# Mutating a minibinder against a DUF4160 protein

The target was a DUF4160 domain-containing protein from Gammaproteobacteria.

Target sequence: MPVISRFYGILIAMYFNDHNPPHFHAKYSGYEALFAFDGTILEGELPKRAATFVQEWIGMHKSELEENWRRAKAGEPLNYIAPLE

Starting binder, the initial reference: SAYEKLVKEFGKEKIEEAIKEAAKKTGKEEFTEEEKREIYAMGYILLRKIREKGLKTKKEAKALAKELFGDDPSDPGAKIFKYFLHFFPPLVFQ

Nothing was measured in a lab: every structure and outcome here was a computer prediction.

## 1. Ser1 and Ala2

The binder received asparagine in place of both Ser1 and Ala2. Ser1 had grazed target Glu85, and Ala2 had shared a backbone hydrogen bond with it. The prediction suggested that these mutations might leave the binder about as potent as the reference, which was kept. Asn1 rested against Glu85 while Asn2 lost the hydrogen bond, so gain and loss may have cancelled.

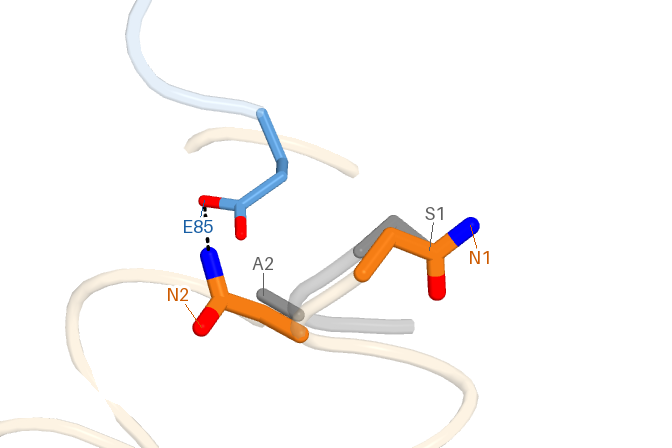
Asparagine at binder positions 1 and 2 near target Glu85, with old side chains gray, new ones orange and target residues blue. In every panel, a dashed line is a polar contact in that particular model; a bond that most other predictions lack is treated as absent in the text.

## 2. Arg48 and Phe69

Methionine went in place of both Arg48 and Phe69. Arg48 had formed a salt bridge with target Glu56, while Phe69 had lain against target Arg49 and Thr52. The variant was expected to bind more weakly than the reference and was dropped. Met48 found no lasting partner, and Met69 held Arg49 but lost Thr52. Removing either the charge or the broad aromatic ring could explain the decline.

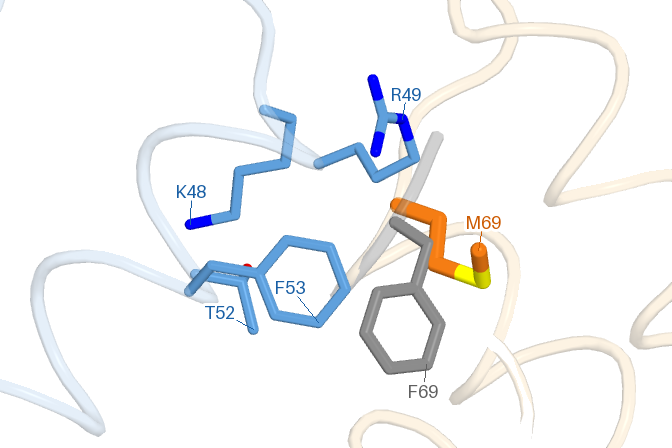
Methionine in place of binder Phe69, with target Lys48, Arg49, Thr52 and Phe53.

## 3. Ala23, Asp75 and Lys82

This design had leucine in place of Ala23, glutamate in place of Asp75 and proline in place of Lys82. Only Asp75 had engaged the target, hydrogen bonding to Tyr28, touching Pro47 and pairing with Arg49. Predicted affinity was roughly maintained, and the reference stayed. Glu75 retained only Pro47, but new contacts may have compensated: binder Pro76 hydrogen bonded to target Tyr28 and touched Tyr31, while binder Ile80 reached target Arg49.

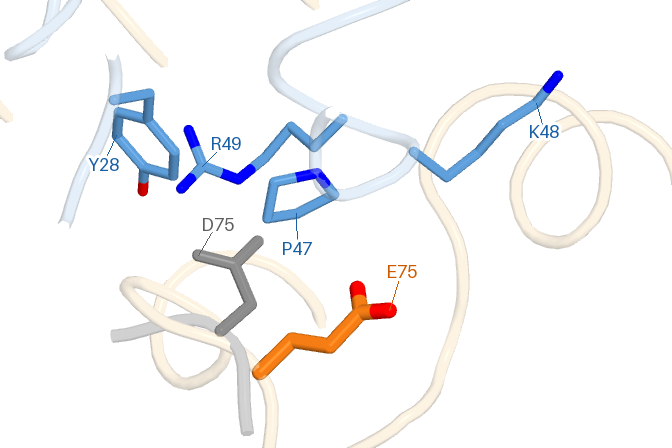
Glutamate in place of binder Asp75, with target Tyr28, Pro47, Lys48 and Arg49.

## 4. Glu38 and Met42

In the binder's third helix, phenylalanine went in place of both Glu38 and Met42. Glu38 had touched target Tyr8 and formed a salt bridge with Arg49, and Met42 had leaned on target Arg49 and Phe53. Modelled binding seemed far weaker than for the reference, which was retained. The variant could not be placed reliably on the target, so its contacts were unknown. Two rigid rings may have been too bulky here.

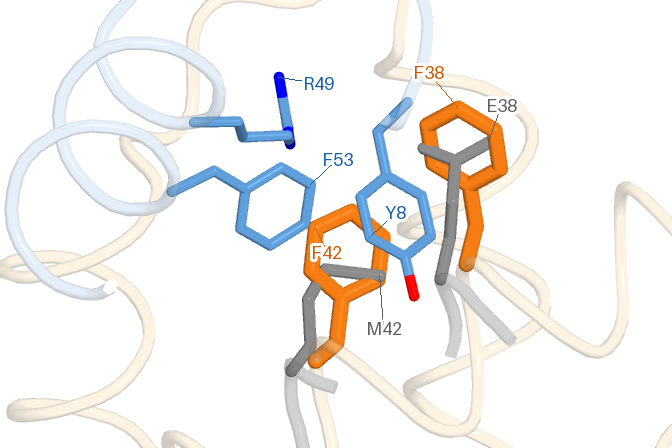
Phenylalanine in place of binder Glu38 and Met42, with target Tyr8, Arg49 and Phe53.

## 5. Ile45 and Asp75

The binder took methionine in place of Ile45 and asparagine in place of Asp75. Ile45 had sat against target Phe53 and Glu56, and Asp75 had reached from a loop to target Tyr28, Pro47 and Arg49. According to the model, the pair likely diminished binding greatly, and it was discarded. No dependable arrangement emerged to explain why, though losing a branched side chain or a negative charge might have contributed.

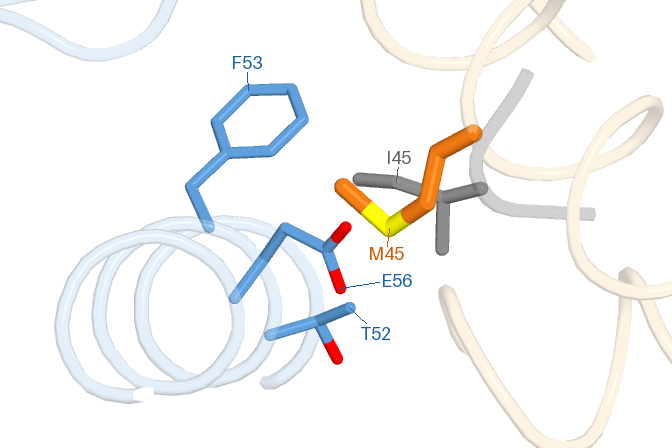
Methionine in place of binder Ile45, with target Thr52, Phe53 and Glu56.

## 6. Glu38, Ala41 and Ile45

The third helix received aspartate in place of Glu38, methionine in place of Ala41 and arginine in place of Ile45. On the target, Glu38 had met Tyr8 and Arg49, Ala41 had skimmed Tyr8, Phe53 and Glu85, and Ile45 had covered Phe53 and Glu56. Relative to the reference, this design was predicted to bind far worse and was set aside. Its placement was too uncertain to reveal contacts. A charge beside the hydrophobic Phe53 was one possible cause.

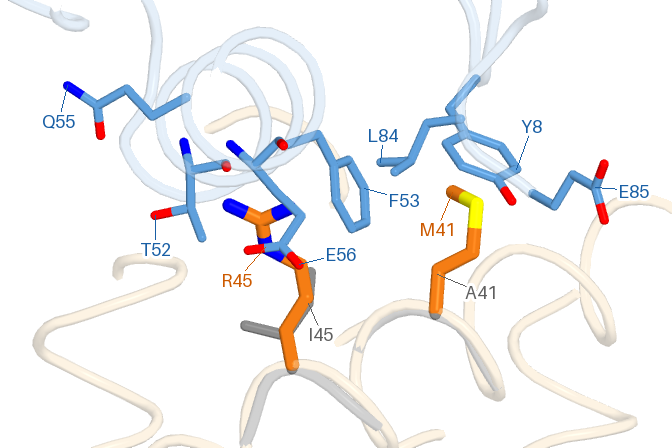
Binder mutations to Arg45 and Met41, laid onto the reference's pose, with target residues including Tyr8, Phe53 and Glu56.

## 7. Ile45, Leu68 and Gly70

This design carried tyrosine in place of Ile45, phenylalanine in place of Leu68 and arginine in place of Gly70. Ile45 had contacted target Phe53 and Glu56, Leu68 had touched and hydrogen bonded to target Thr52, and Gly70 had brushed target Lys48. The prediction suggested a much less potent binder, so the reference stood.

Positions 68 and 70 kept their contacts, but Tyr45 exchanged Phe53 for Thr52. Target Arg49 lost its backbone hydrogen bond with binder Phe69 and its salt bridge with binder Asp75. The added bulk may have shifted how the binder sat.

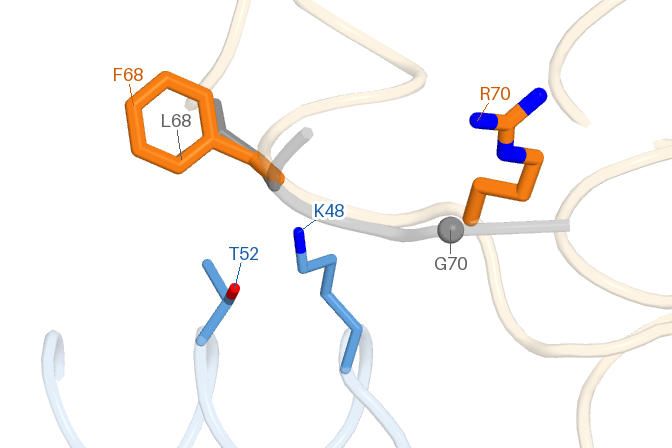
Phenylalanine in place of binder Leu68 and arginine in place of Gly70, with target Lys48 and Thr52.

## 8. Arg37, Glu38 and Ile45

The mutations were tyrosine in place of Arg37, serine in place of Glu38 and methionine in place of Ile45. Arg37 and Glu38 had both pressed on target Tyr8, Glu38 had paired with target Arg49, and Ile45 had met target Phe53 and Glu56. The variant was expected to show much weaker binding than the reference and was not kept.

Tyr37 scarcely reached Tyr8, and Ser38 made only a hydrogen bond to Arg49. Met45 preserved its position's contacts and added target Thr52. Uncovering Tyr8 was a plausible cause, although Met45, also present in design 5, could not be cleared.

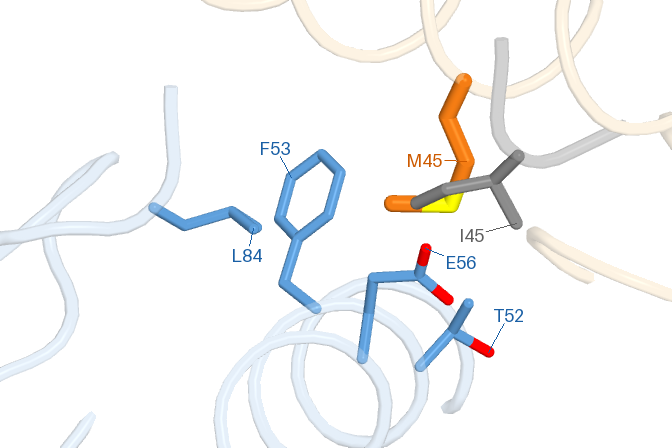
Methionine in place of binder Ile45, with target Thr52, Phe53, Glu56 and Leu84.

## 9. Arg48 and Lys66

Methionine went in place of Arg48, the partner of target Glu56, and alanine in place of Lys66, which had no lasting target contact. Computed affinity decreased sharply, leaving the reference unchanged. Met48 lost the salt bridge, and although binder Lys49 took it over, binder Asp75 let go of target Tyr28. Together with design 2, this suggested that Arg48 helped position the binder, though it was never mutated alone.

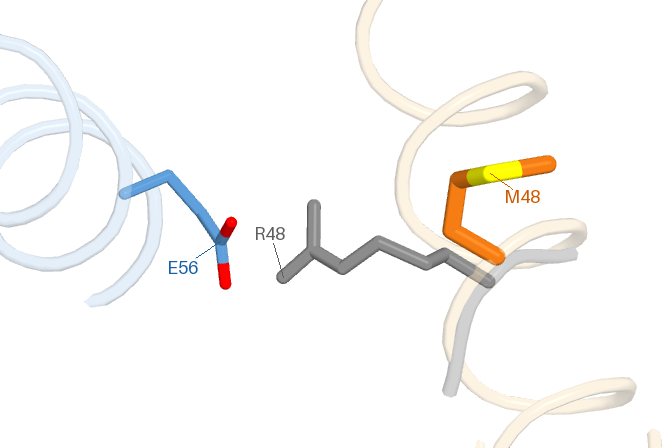
Methionine in place of binder Arg48, with target Glu56.

## 10. Ala41 and Ser74

The binder had glutamine in place of Ala41 and methionine in place of Ser74. Ala41 had lightly touched target Tyr8, Phe53 and Glu85, as Ser74 had target Tyr31. Predicted binding strength seemed lower than for the reference, which stayed. Gln41 reached target Phe53 and Leu84 and hydrogen bonded to the Glu85 backbone, while Met74 had no stable contact. Binder Ala2 and Asp75 lost their hydrogen bonds to target Glu85 and Tyr28, perhaps outweighing the gains.

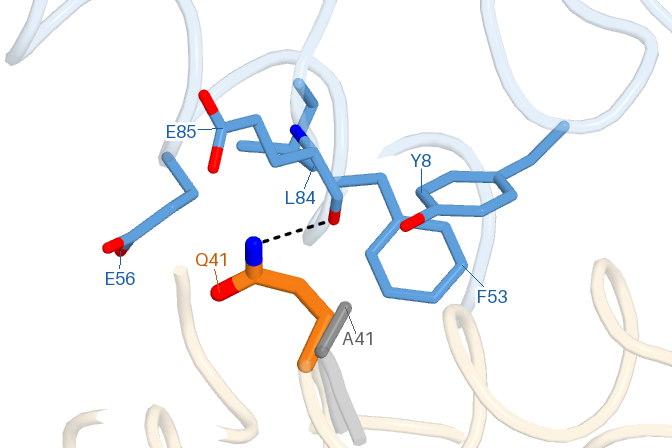
Glutamine in place of binder Ala41, with target Tyr8, Phe53, Glu56, Leu84 and Glu85.

## 11. Glu38, Ala41 and Met42

This design put glutamine in place of Glu38 and leucine in place of both Ala41 and Met42. On the target, Glu38 had engaged Tyr8 and Arg49, Ala41 had only skimmed Tyr8, Phe53 and Glu85, and Met42 had touched Arg49 and Phe53. From what the model said, the combination likely enhanced binding, and it became the reference.

Leu41 nestled among target Tyr8, Phe53, Leu84 and Glu85. Gln38 traded the Arg49 salt bridge for a hydrogen bond and touched both aromatic residues, while Leu42 kept methionine's partners. Filling a largely hydrophobic gap probably helped, although no single mutation could be credited.

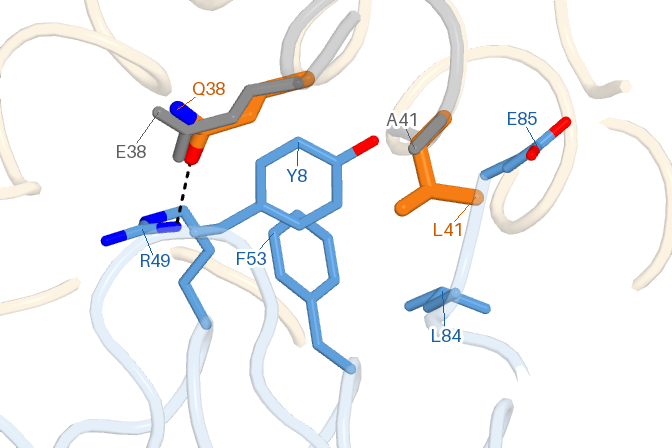
Glutamine in place of binder Glu38 and leucine in place of Ala41, with target Tyr8, Arg49, Phe53, Leu84 and Glu85.

## 12. Gln38, Leu41 and Asp75

Glutamate went in place of both Gln38 and Asp75, and alanine in place of Leu41. Gln38 and Leu41 had covered the patch around target Tyr8 and Phe53, and Asp75 had held target Tyr28 and Pro47. Relative to the reference, the variant was predicted to bind far worse and was dropped.

Glu38 regained its salt bridge, but Ala41 fell short of target Leu84 and Glu85, and Glu75 lost Tyr28. Because Glu75 had been tolerated in design 3, the two helix reversions seemed the likelier cause.

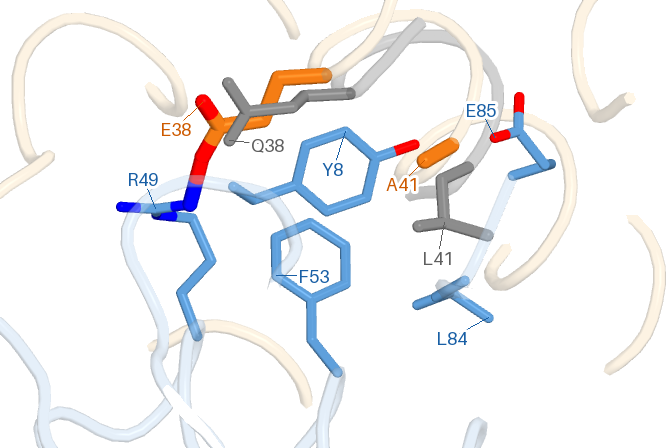
Glutamate in place of binder Gln38 and alanine in place of Leu41, with target Tyr8, Arg49, Phe53, Leu84 and Glu85.

## 13. Leu41 and Tyr44

The binder received arginine in place of Leu41 and glutamate in place of Tyr44. Leu41 had contacted target Tyr8, Phe53, Leu84 and Glu85, and Tyr44 had grazed target Glu56. Modelling suggested that the pair might make the binder less potent, so the reference remained.

Arg41 lost Tyr8 and, like Gln41 earlier, hydrogen bonded to the Glu85 backbone while binder Ala2 lost its bond there. Glu44 brought a negative charge close to Glu56. Both repulsion and a poorer hydrophobic fit may have contributed.

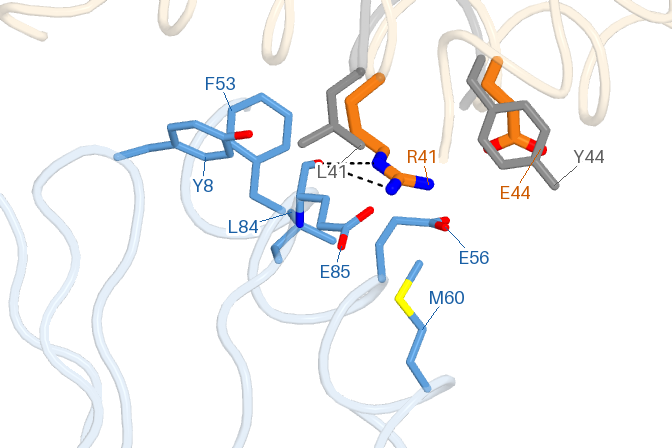
Arginine in place of binder Leu41 and glutamate in place of Tyr44, with target residues including Tyr8, Phe53, Glu56 and Glu85.

## 14. Arg37 and Gly70

Methionine went in place of Arg37, which had rested on target Tyr8, and glutamine in place of Gly70, which had brushed target Lys48. The variant was expected to show stronger binding and became the reference. Met37 still lay on Tyr8, and Gln70 still hardly reached Lys48, so the contacts did not explain the gain.

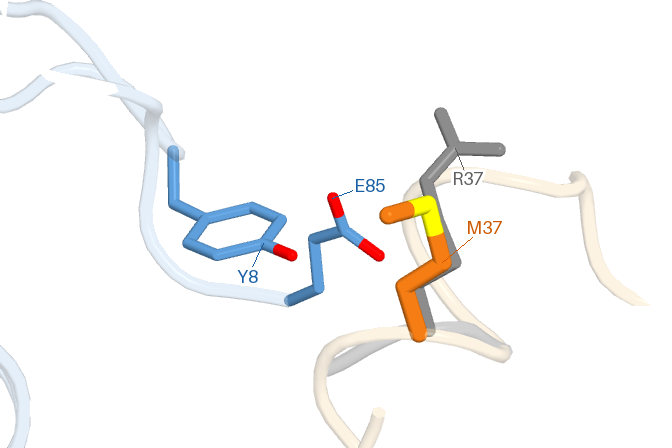
Methionine in place of binder Arg37, with target Tyr8 and Glu85.

## 15. Asp71 and Gly77

This design had phenylalanine in place of Asp71 and serine in place of Gly77. From its loop, Asp71 had touched target Pro47 and Lys48 and hydrogen bonded to the backbone of target Lys48 and Arg49. The Gly77 backbone had bonded to target Tyr28 and Arg49. Predicted affinity decreased greatly, and the reference was kept.

Phe71 made no lasting contact, and Ser77 only grazed glycine's former partners. Losing both sets of hydrogen bonds probably outweighed gains elsewhere, including a salt bridge between binder Asp75 and target Arg49.

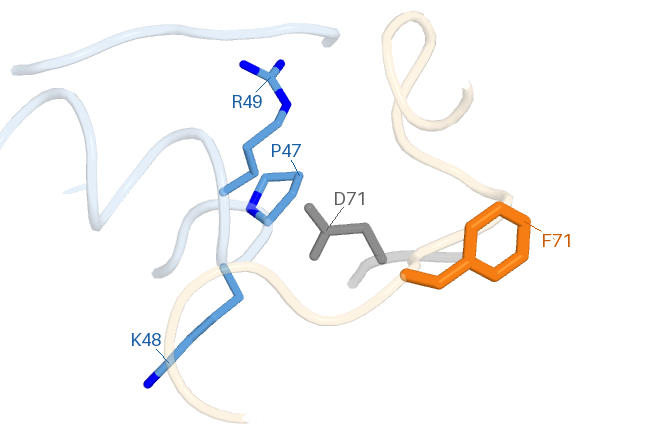
Phenylalanine in place of binder Asp71, with target Pro47, Lys48 and Arg49.

## 16. Gln70 and Asp71

The binder's loop took glycine in place of Gln70 and glutamate in place of Asp71. Gln70 had skimmed target Lys48, and Asp71 had gripped the target backbone at Lys48 and Arg49. Computed binding strength seemed lower than for the reference, which stood. Gly70 still brushed Lys48, but Glu71 lost its hold despite keeping the charge. One extra methylene may have spoiled the hydrogen bond geometry, though removing Gln70 could also have mattered.

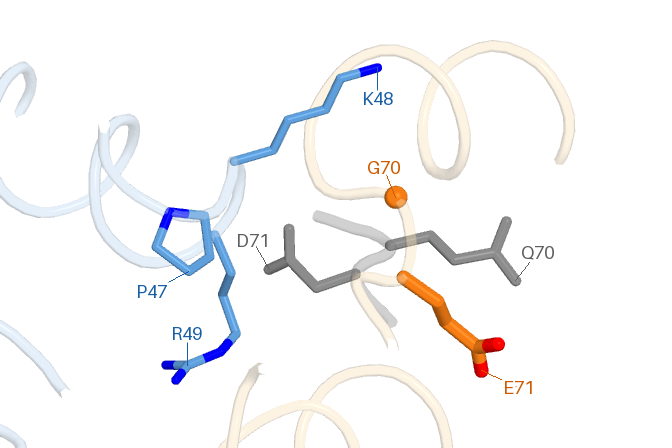
Glutamate in place of binder Asp71 and glycine in place of Gln70, with target Pro47, Lys48 and Arg49.

## The resulting binder

Design 14 was the best overall and was predicted to bind far better than the starting binder, with a confidently modelled interface. It carried Gln38, Leu41 and Leu42 from design 11, plus Met37 and Gln70.

Final sequence: SAYEKLVKEFGKEKIEEAIKEAAKKTGKEEFTEEEKMQIYLLGYILLRKIREKGLKTKKEAKALAKELFQDDPSDPGAKIFKYFLHFFPPLVFQ

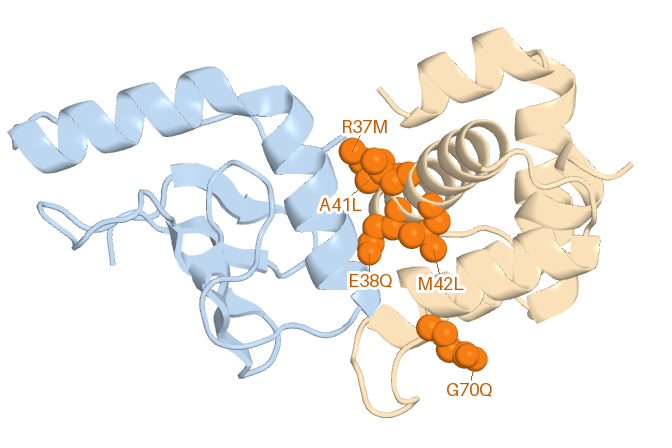
The whole final complex, with the target pale blue, the binder pale orange and side chains that differ from the start as orange spheres.

## What this target wants from a binder

The predictions favored a binder helix laying medium-sized, uncharged side chains across target Tyr8 and Phe53. Hydrophobic Met37, Leu41, Leu42 and Ile45 supplied this surface, Gln38 added a hydrogen bond to target Arg49, and positively charged Arg48 paired with target Glu56. Beside the helix, they favored small residues with precise hydrogen bonds: binder Asp71 to the target backbone at Lys48 and Arg49, binder Asp75 to target Tyr28, and binder Gly77 to target Tyr28 and Arg49.

They disfavored designs with aromatic rings at binder positions 38, 42 or 45, long polar residues at 41, a negative charge at 44, methionine at 45 or 48, or larger residues at 71 or 77. Because every design combined mutations, these preferences were inferences, best supported where several designs agreed.